Engineer: Which surface of the hydrogenase assembly protein HypC does this antibody Fv cover?

The target is: MCLAVPGKIISLKNSNAEVDFSGVRRAVSLDLVPDAKKNDYVLVHAGFAIQVLDPKEAEETLKLFKEIYATTGGDAYSGELGHNNP

The starting binder is: VH: QVQLVQSGAEVKKPGSSVKVSCKASGGTSSRYAVSWVRQAPGQGLEWMGGIIPIFGLPNYAQKFQGRVTITADESTSTAYMELSSLRSEDTAVYYCARPRAPGDSDDNYRSAAFAIWGQGTTVTVSS VL: QSALTQPASVSASPGQSITISCTGTSSEVVRFDHVSWYQQHPGKAPKLLIFDVSNRASGVSHRFSGSKSGNTASLTISGLQAEDEADYYCSSTAYGRRYVFGTGTKVTVL

Predicted structure:
């Protein structure tokens, strides 16, 4: 099962981006989504953006992850929480 | 130069399946995104779906959801598109295509546009 | 499913200019900053002409140019030549790693 974490692109240079995961910032590759731009919302897996999200869906998803980020110290990028939700 | 080479033409009966291959040579490996686009005789281009090979992450157009399976084999730099429950309206030329990937050329631009196309595979569905 | 709409055909005499429109509907989430244009001669695979609205692909004649306004992108072919007789498609990305192709335009050189 593939776990991906939503974030917002706050800056980019070529194919490298800084992505904000509800206050936690990490470097992300845009090699797989060449249409990604600053202020886009992306799903991130294993250090790669894999999809550009509809902003409405992304905002809703980020609200849910905001509680997760606050309780985990912001390491939801590893994606463990999505796997364990049965 | 990156080339996409597709498998040969197929003649199929209604209700059967077809699996078309697309092998990348030159440039970067097939682990970057690959799409499948078809064109029925006298008709326009129609995006069917694609895959991110390194993660095995396919994405399908709604019209083909449930009938199309897109896969990739990184070890052979080959992507596959399988279309099941064939009908006469599935008669078309099937193309694989992809954006330029890092290392494909001296150009430093990023684009999602389909810069690289296979030669096309004709699939004919008839009784 | 909503598509990018193009005129079915456009014709002009050699040396004239033509413009092909590509319009998205409000029901489709299409990212018009990423519109691309393809030329297709009979029996051939499509060839990329323009990417990201207005950038020419390598080796494409300066007679081809692209632009956009709102939800409409345009391809202009100036100095029309016989070899420009072909089918032309716009395309763009949509959210969710999706692509949409326009309905296609047949260009006839009179």
């Amino acid at each position: 099962m593939c776990l991906a974490v939503p974030g917002k692109i706050i800056s980019l240079k070529n194919s490298n981006a800084e992505v904000d995961f509800s206050g936690v910032r990490r470097a992300v590759s845009l090699d797989l989504v060449p249409d990604a731009k600053k202020n886009d919302y992306v799903l991130v897996h294993a250090g790669f953006a894999i999809q550009v999200l509809d902003p409405k869906e992304a905002e809703e998803t980020l609200k849910l992850f905001k509680e997760i980020y606050a309780t985990t110290g912001g390491d939801a990028y590893s994606g463990e929480l999505g796997h364990n939700n049965p | 130069q990156v080339q996409l080479v597709q498998s040969g033409a197929e003649v199929k009966k209604p209700g059967s399946s077809v699996k078309v291959s697309c092998k990348a040579s030159g440039g970067t490996s097939s682990r970057y995104a690959v799409s499948w686009v078809r064109q029925a005789p006298g008709q326009g281009l129609e995006w069917m779906g694609g895959i991110i090979p390194i993660f095995g992450l396919p994405n399908y157009a709604q019209k083909f959801q449930g009938r199309v399976t897109i896969t990739a084999d990184e070890s052979t730099s080959t992507a596959y598109m399988e279309l099941s429950s064939l009908r006469s309206e599935d008669t078309a030329v099937y193309y694989c295509a992809r954006p330029r990937a890092p290392g494909d050329s001296d150009d430093n631009y990023r684009s999602a546009a389909f810069a690289i196309w296979g030669q096309g595979t004709t699939v004919t569905v008839s009784s | 499913q909503s598509a990018l709409t193009q005129p079915a055909s456009v014709s002009a005499s050699p040396g004239q200019s033509i413009t092909i429109s590509c319009t998205g509907t409000s029901s489709e989430v299409v990212r018009f900053d990423h519109v691309s244009w393809y030329q297709q001669h009979p029996g051939k695979a499509p060839k990329l002409l323009i990417f990201d609205v207005s950038n020419r692909a390598s080796g494409v004649s300066h007679r081809f140019s692209g632009s956009k306004s709102g939800n409409t992108a345009s391809l202009t072919i100036s100095g029309l030549q016989a070899e420009d007789e072909a089918d032309y498609y716009c395309s763009s990305t949509a959210y969710g790693r999706r692509y949409v192709f326009g309905t296609g335009t047949k260009v006839t050189v009179l």

Analyst: It covers a hydrophobic patch around target L32, F48 and I50, the strand through V52, and a charged loop bearing D35 and K37. Structures and binding verdicts here are all predictions from modeled interfaces, not measurements. HC and LC mark the binder's heavy and light chains, each numbered sequentially; other residues are the target's.

Engineer: Is HC R110→N/LC R97→L harmful or helpful to the complex?

Analyst: Very harmful, by prediction. In CDR-H3, HC R110 hydrogen-bonds to the backbone of target N14, V33, P34 and A36, while LC R97 in CDR-L3 bonds to that of I50. Asparagine lacks the reach and leucine a polar tip, but no reliable pose emerges to apportion blame.

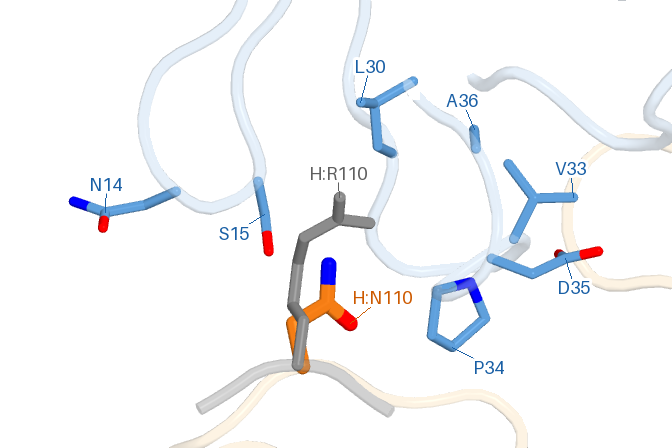
HC R110→N overlaid on the earlier pose near target N14, V33, P34 and A36, with the old side chain gray, the new orange and the target blue. The close-ups each come from a single predicted structure, whose polar contacts are dashed; a bond that most other predictions lack is treated as absent in the text.

Engineer: Imagine the parent sequence with only LC D33→A/G96→P changed. How does affinity compare?

Analyst: Predicted affinity is lower. LC D33 gives up a faint touch on target K37. Proline packs against Q51 but loses glycine's backbone hydrogen bond to V52, plausibly because it has no amide hydrogen.

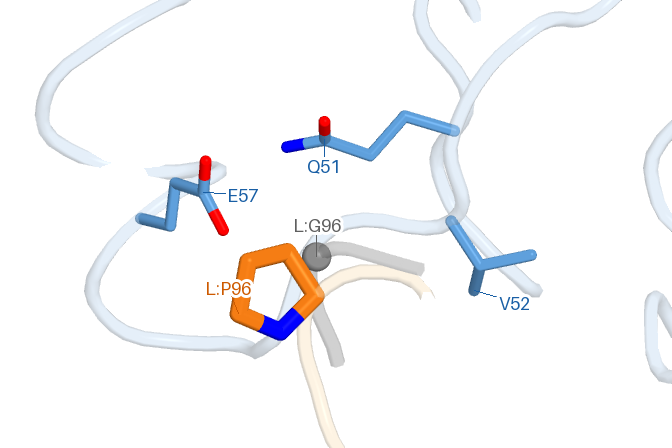
LC G96→P beside target Q51 and V52.

Engineer: Does HC Y32→R/LC G96→E enhance binding?

Analyst: No, predicted binding is greatly diminished. HC Y32 in CDR-H1 grazes target D31 and L32, and LC G96 bonds to V52. Long charged side chains may fit poorly there, though the model gives no dependable pose.

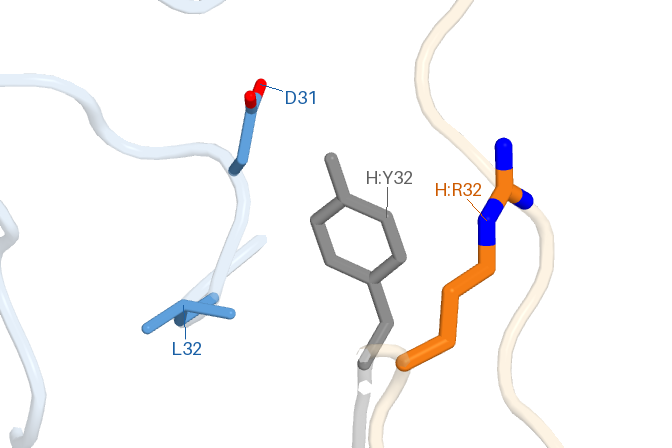
HC Y32→R overlaid on the earlier pose near target D31 and L32.

Engineer: Does HC A33→V/I54→M help or harm?

Analyst: It is predicted to help. Valine brushes target L32, where alanine has no stable contact. In CDR-H2, isoleucine only skims L32, whereas methionine packs against both L32 and F48. Fuller coverage of the hydrophobic patch probably explains the gain, and the pair becomes the parent sequence.

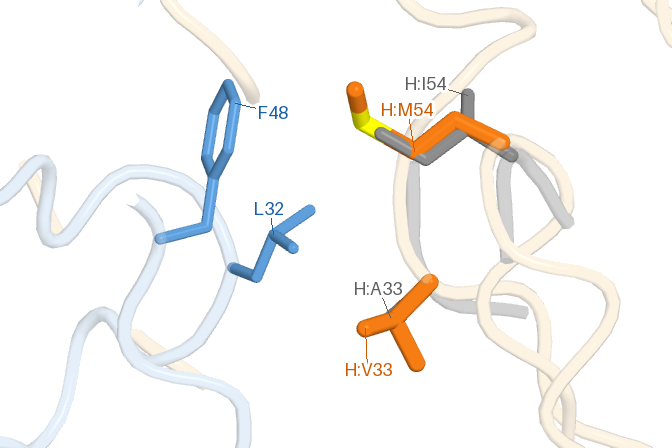
HC A33→V/I54→M with target L32 and F48.

Engineer: How would affinity compare with HC F55→L/LC Y95→R?

Analyst: Far lower, in the model. HC F55 nestles against target L32, H45, A46, F48 and I50, and LC Y95 lies along V52 to P55. Losing both broad aromatic surfaces may be why no convincing pose remains.

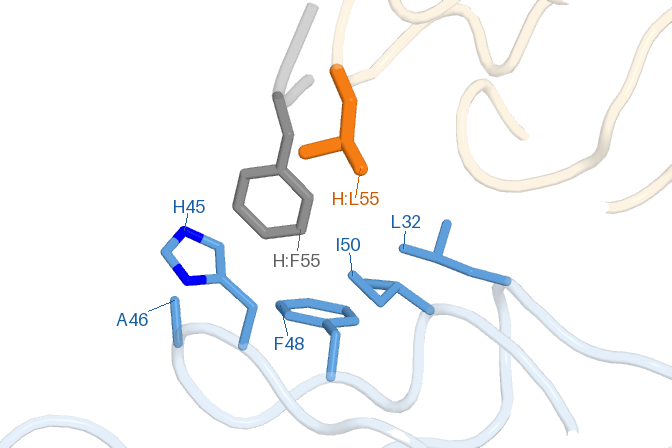
HC F55→L among target L32, H45, A46, F48 and I50.

Engineer: Is binding enhanced by HC I52→D/A112→V?

Analyst: No, it is expected to fall sharply, with no trustworthy pose. HC I52 rests on target L32 and I50, a poor setting for a charge. HC A112 sits against P34, where valine might crowd the loop.

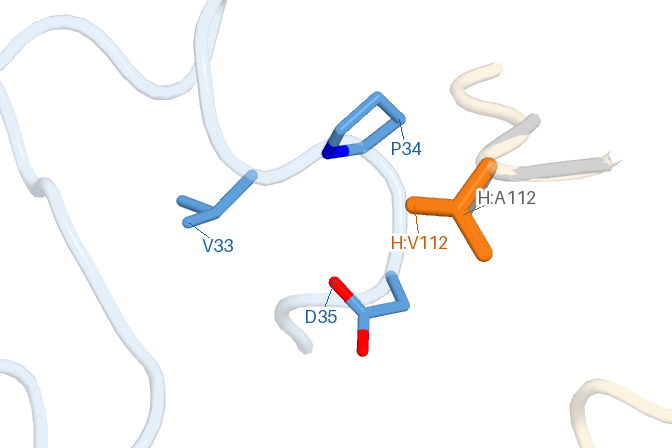
HC A112→V overlaid on the earlier pose near target V33, P34 and D35.

Engineer: Is HC I52→Y/S111→R helpful or harmful?

Analyst: Strongly harmful, as computed. Tyrosine may be too bulky for isoleucine's place against target L32 and I50, and arginine far outsizes a serine that just reaches P34. The pose is too uncertain to tell which matters.

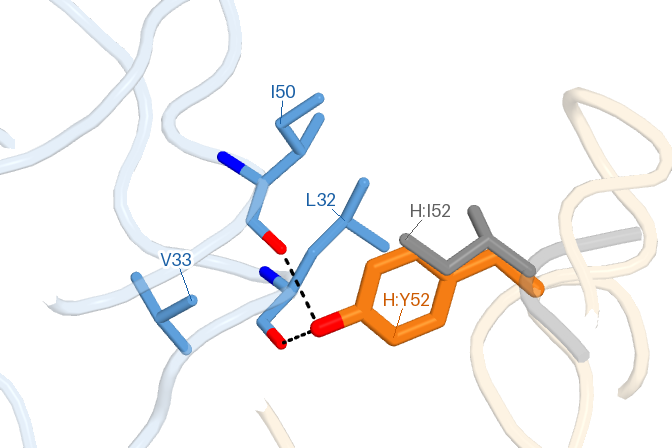
HC I52→Y near target L32, V33 and I50.

Engineer: Suppose only HC R31→M/Y32→F differs. What happens to affinity?

Analyst: Predicted affinity is comparable. Methionine drops arginine's glancing contacts with target L32, F48 and P86, and HC M54 slips off L32. Phenylalanine packs on D31 and L32 as tyrosine does, so the hydroxyl seems dispensable. The parent sequence stays.

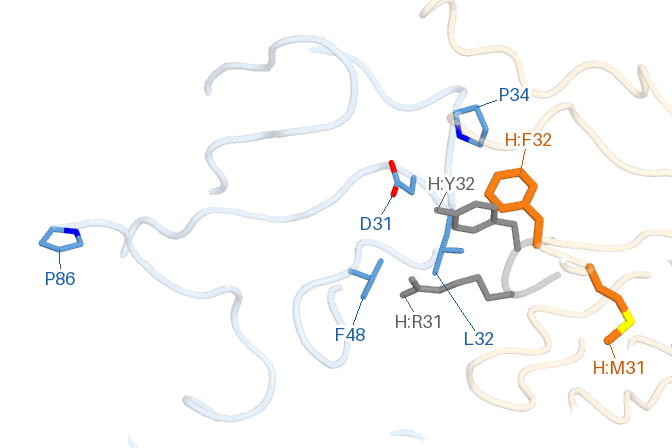
HC R31→M/Y32→F with target D31, L32, F48 and P86.

Engineer: Does HC R31→H/F55→I improve binding?

Analyst: No, modeled binding is diminished. Histidine makes no lasting contact, and isoleucine keeps only target I50 from the patch that phenylalanine covers. Since HC R31 makes only marginal contacts here, the missing ring is the likelier cause.

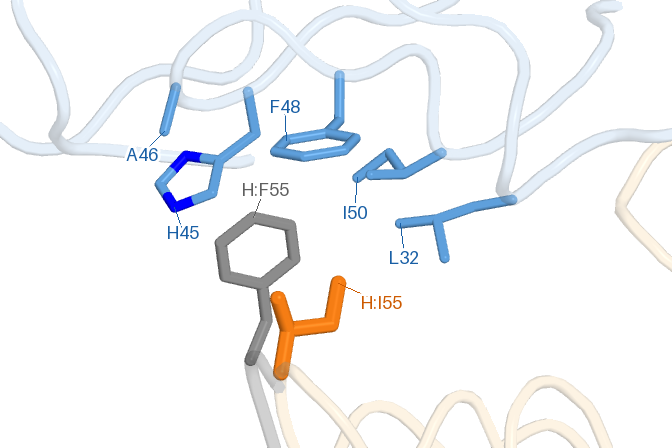
HC F55→I facing target L32, H45, A46, F48 and I50.

Engineer: Is LC T93→S/A94→L harmful or helpful?

Analyst: Helpful, by prediction. Serine keeps threonine's hydrogen bond to target D35 without its packing, and neither residue at LC 94 holds a target contact. Elsewhere, HC R31 gains a salt bridge to D31 and packs against D31 and F48, while HC M54 loses packing on L32 and LC R97 on I50. The local contacts don't explain the gain, which may be indirect. Both mutations join the parent sequence.

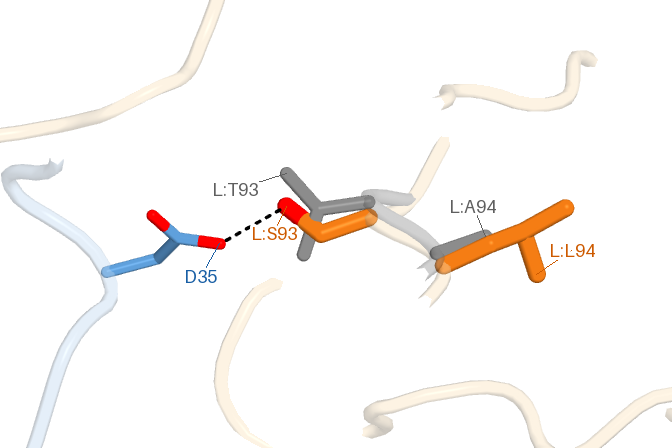
LC T93→S/A94→L near target D35.

Engineer: Imagine adding LC R31→L/G96→A. How does affinity compare?

Analyst: It is predicted to be much lower. In CDR-L1, LC R31 forms salt bridges with target D35 and D40, bonds to the D35 backbone and packs on V52; leucine does none of this. Alanine trades the V52 backbone bond for packing on Q51. LC D52 also ends up near D35, pairing like charges.

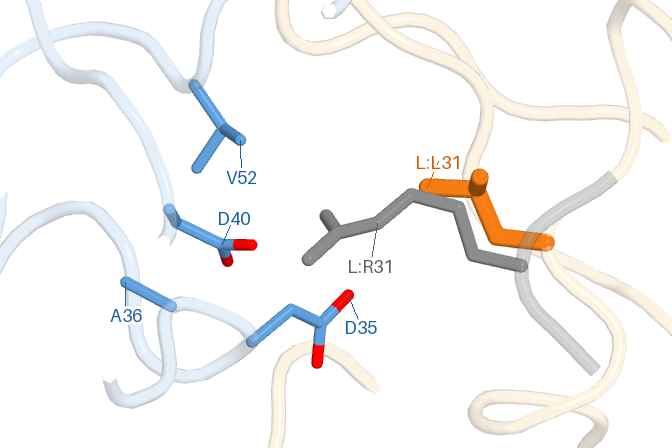
LC R31→L near target D35, A36, D40 and V52.

Engineer: Is binding enhanced by LC G96→T/R97→M?

Analyst: No, the model has it weaker. Threonine keeps the V52 backbone bond and adds packing on target Q51. Methionine packs on V33 and Q51 but loses arginine's bond to the I50 backbone, and HC R31 loses its D31 salt bridge. Added packing apparently fails to replace these polar contacts.

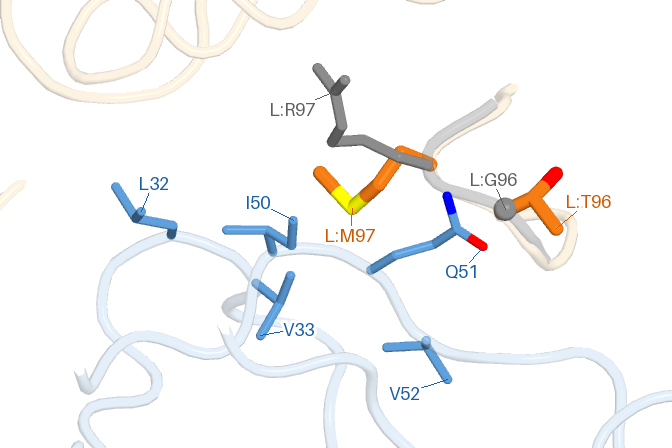
LC G96→T/R97→M with target V33, I50, Q51 and V52.

Engineer: Does HC P102→R/R110→Y harm or help?

Analyst: It is expected to harm. At HC 102, packing on target D31 gives way to a hydrogen bond with S15. Tyrosine retains HC R110's packing on S15 and P34 and adds bonds to the L30 and D31 backbone. These contacts don't explain the decline, though HC L57 leaves I50 and losing proline could loosen CDR-H3.

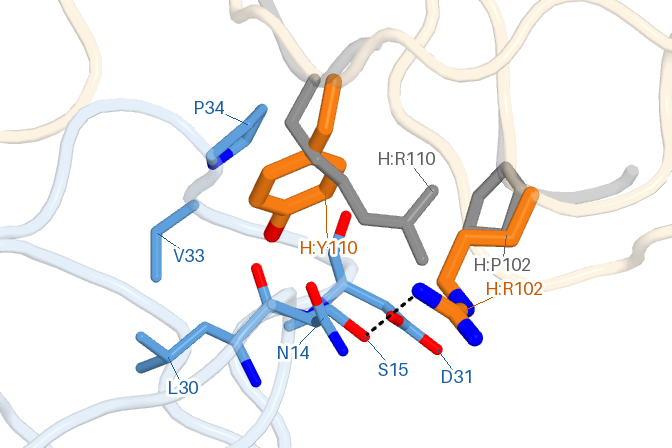
HC P102→R/R110→Y near target S15, L30, D31 and P34.

Engineer: Where would HC R31→N/LC S93→M leave affinity?

Analyst: Roughly unchanged, as predicted. Asparagine forfeits the salt bridge to target D31, methionine swaps the D35 hydrogen bond for packing, and LC R31 loses its bridge to D40. HC Y32 may compensate by bonding to the D31 backbone and packing on D31 and L32. Neither mutation is kept.

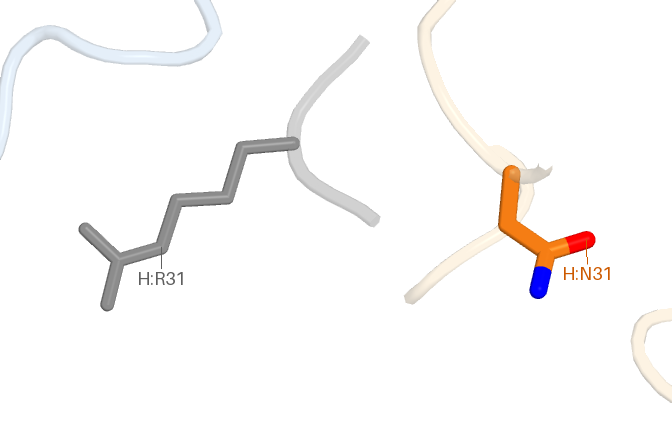
HC R31→N, with the old binder overlaid on the new pose and no target residue near enough to draw.

Engineer: Does HC F55→L/LC Y95→D strengthen binding?

Analyst: No, computed binding drops steeply, without a credible pose. The rings covering the hydrophobic patch and target V52 to P55 both go, and aspartate might repel D54. Either charge at LC 95 fares badly, but both come with HC F55→L, so their own effects are unknown.

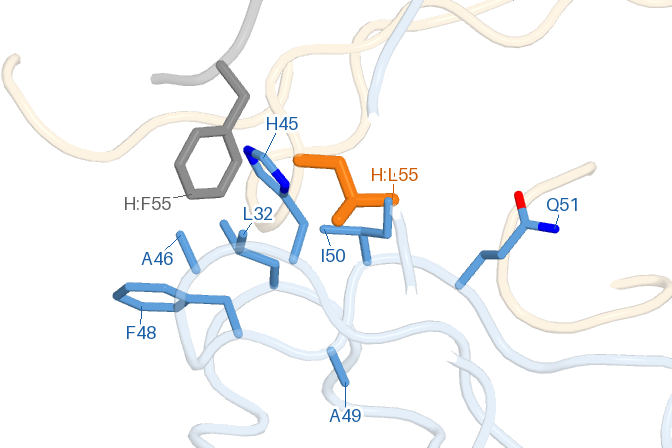
HC F55→L overlaid on the earlier pose near target L32, H45, F48 and I50.

Engineer: Is HC R31→N/F55→I helpful or harmful?

Analyst: Severely harmful, in the prediction. Asparagine loses target D31 and F48, isoleucine again holds only I50, and HC L57 comes off I50. HC R31→N is tolerated alongside LC S93→M, which points toward the lost phenylalanine.

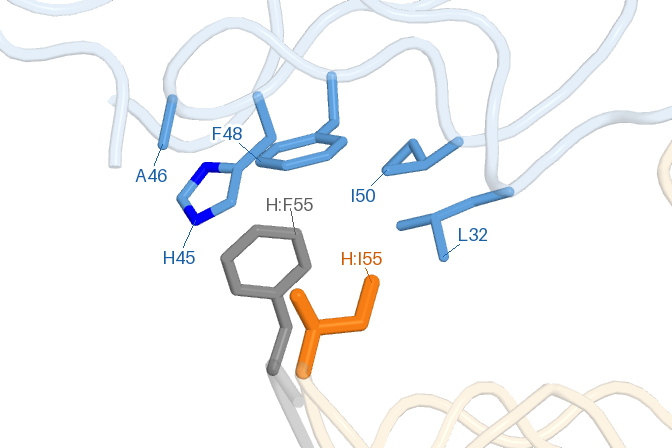
HC F55→I beside target L32, H45, A46, F48 and I50.

Engineer: Picture the parent sequence with HC R31→T/LC G96→L. How does affinity compare?

Analyst: Expected affinity is far lower. Threonine loses arginine's contacts with target D31 and F48. Leucine keeps the V52 backbone bond and packs on L53, yet LC R31 leaves V52 and approaches the positive K37. A side chain at LC 96 may disturb the fit even when that bond survives.

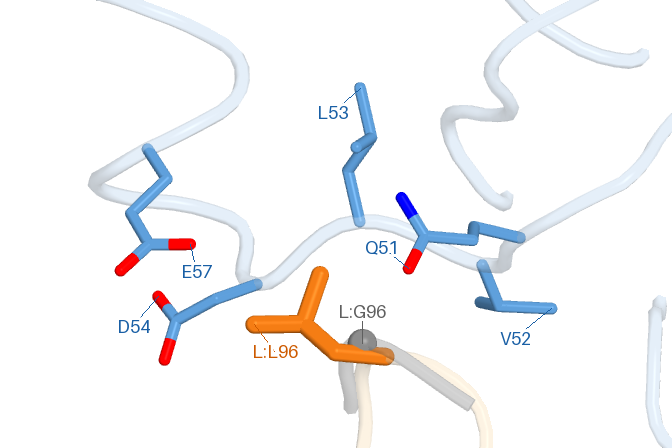
LC G96→L near target Q51, V52 and L53.

Engineer: Which design is best overall?

Analyst: The one carrying HC A33→V/I54→M and LC T93→S/A94→L. It is predicted to bind far better than the start, with moderate confidence in the interface.

Its sequence is: VH: QVQLVQSGAEVKKPGSSVKVSCKASGGTSSRYVVSWVRQAPGQGLEWMGGIIPMFGLPNYAQKFQGRVTITADESTSTAYMELSSLRSEDTAVYYCARPRAPGDSDDNYRSAAFAIWGQGTTVTVSS VL: QSALTQPASVSASPGQSITISCTGTSSEVVRFDHVSWYQQHPGKAPKLLIFDVSNRASGVSHRFSGSKSGNTASLTISGLQAEDEADYYCSSSLYGRRYVFGTGTKVTVL

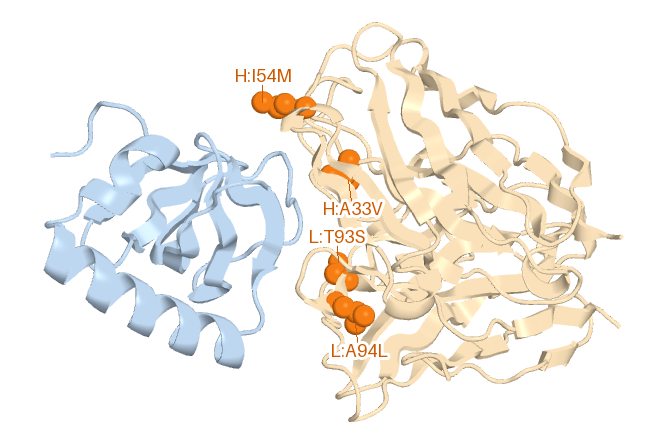
The whole final complex, with the target pale blue, the binder pale orange and the mutated side chains as orange spheres.

Engineer: So what does this target want from a binder?

Analyst: The predictions favor hydrophobic cover over target L32, F48 and I50: an aromatic ring at HC F55, flanked by aliphatic HC I52, M54 and L57. Along the strand, they favor glycine at LC 96 bonding to V52, LC R97 reaching the I50 backbone, and LC Y95 lying flat nearby. The charged loop suits LC R31 against D35 and D40, LC H34 and S93 as hydrogen-bond partners for D35, and LC D33 opposite K37. HC P102 and R110 are worth retaining, while HC 31 and LC 93 look more tolerant.

Since the mutations come in pairs, each preference is an inference. The predictions argue against charge or bulk at HC 52, smaller aliphatics at HC 55, replacing LC G96, and trading the arginines at LC 31 and 97 for hydrophobic side chains.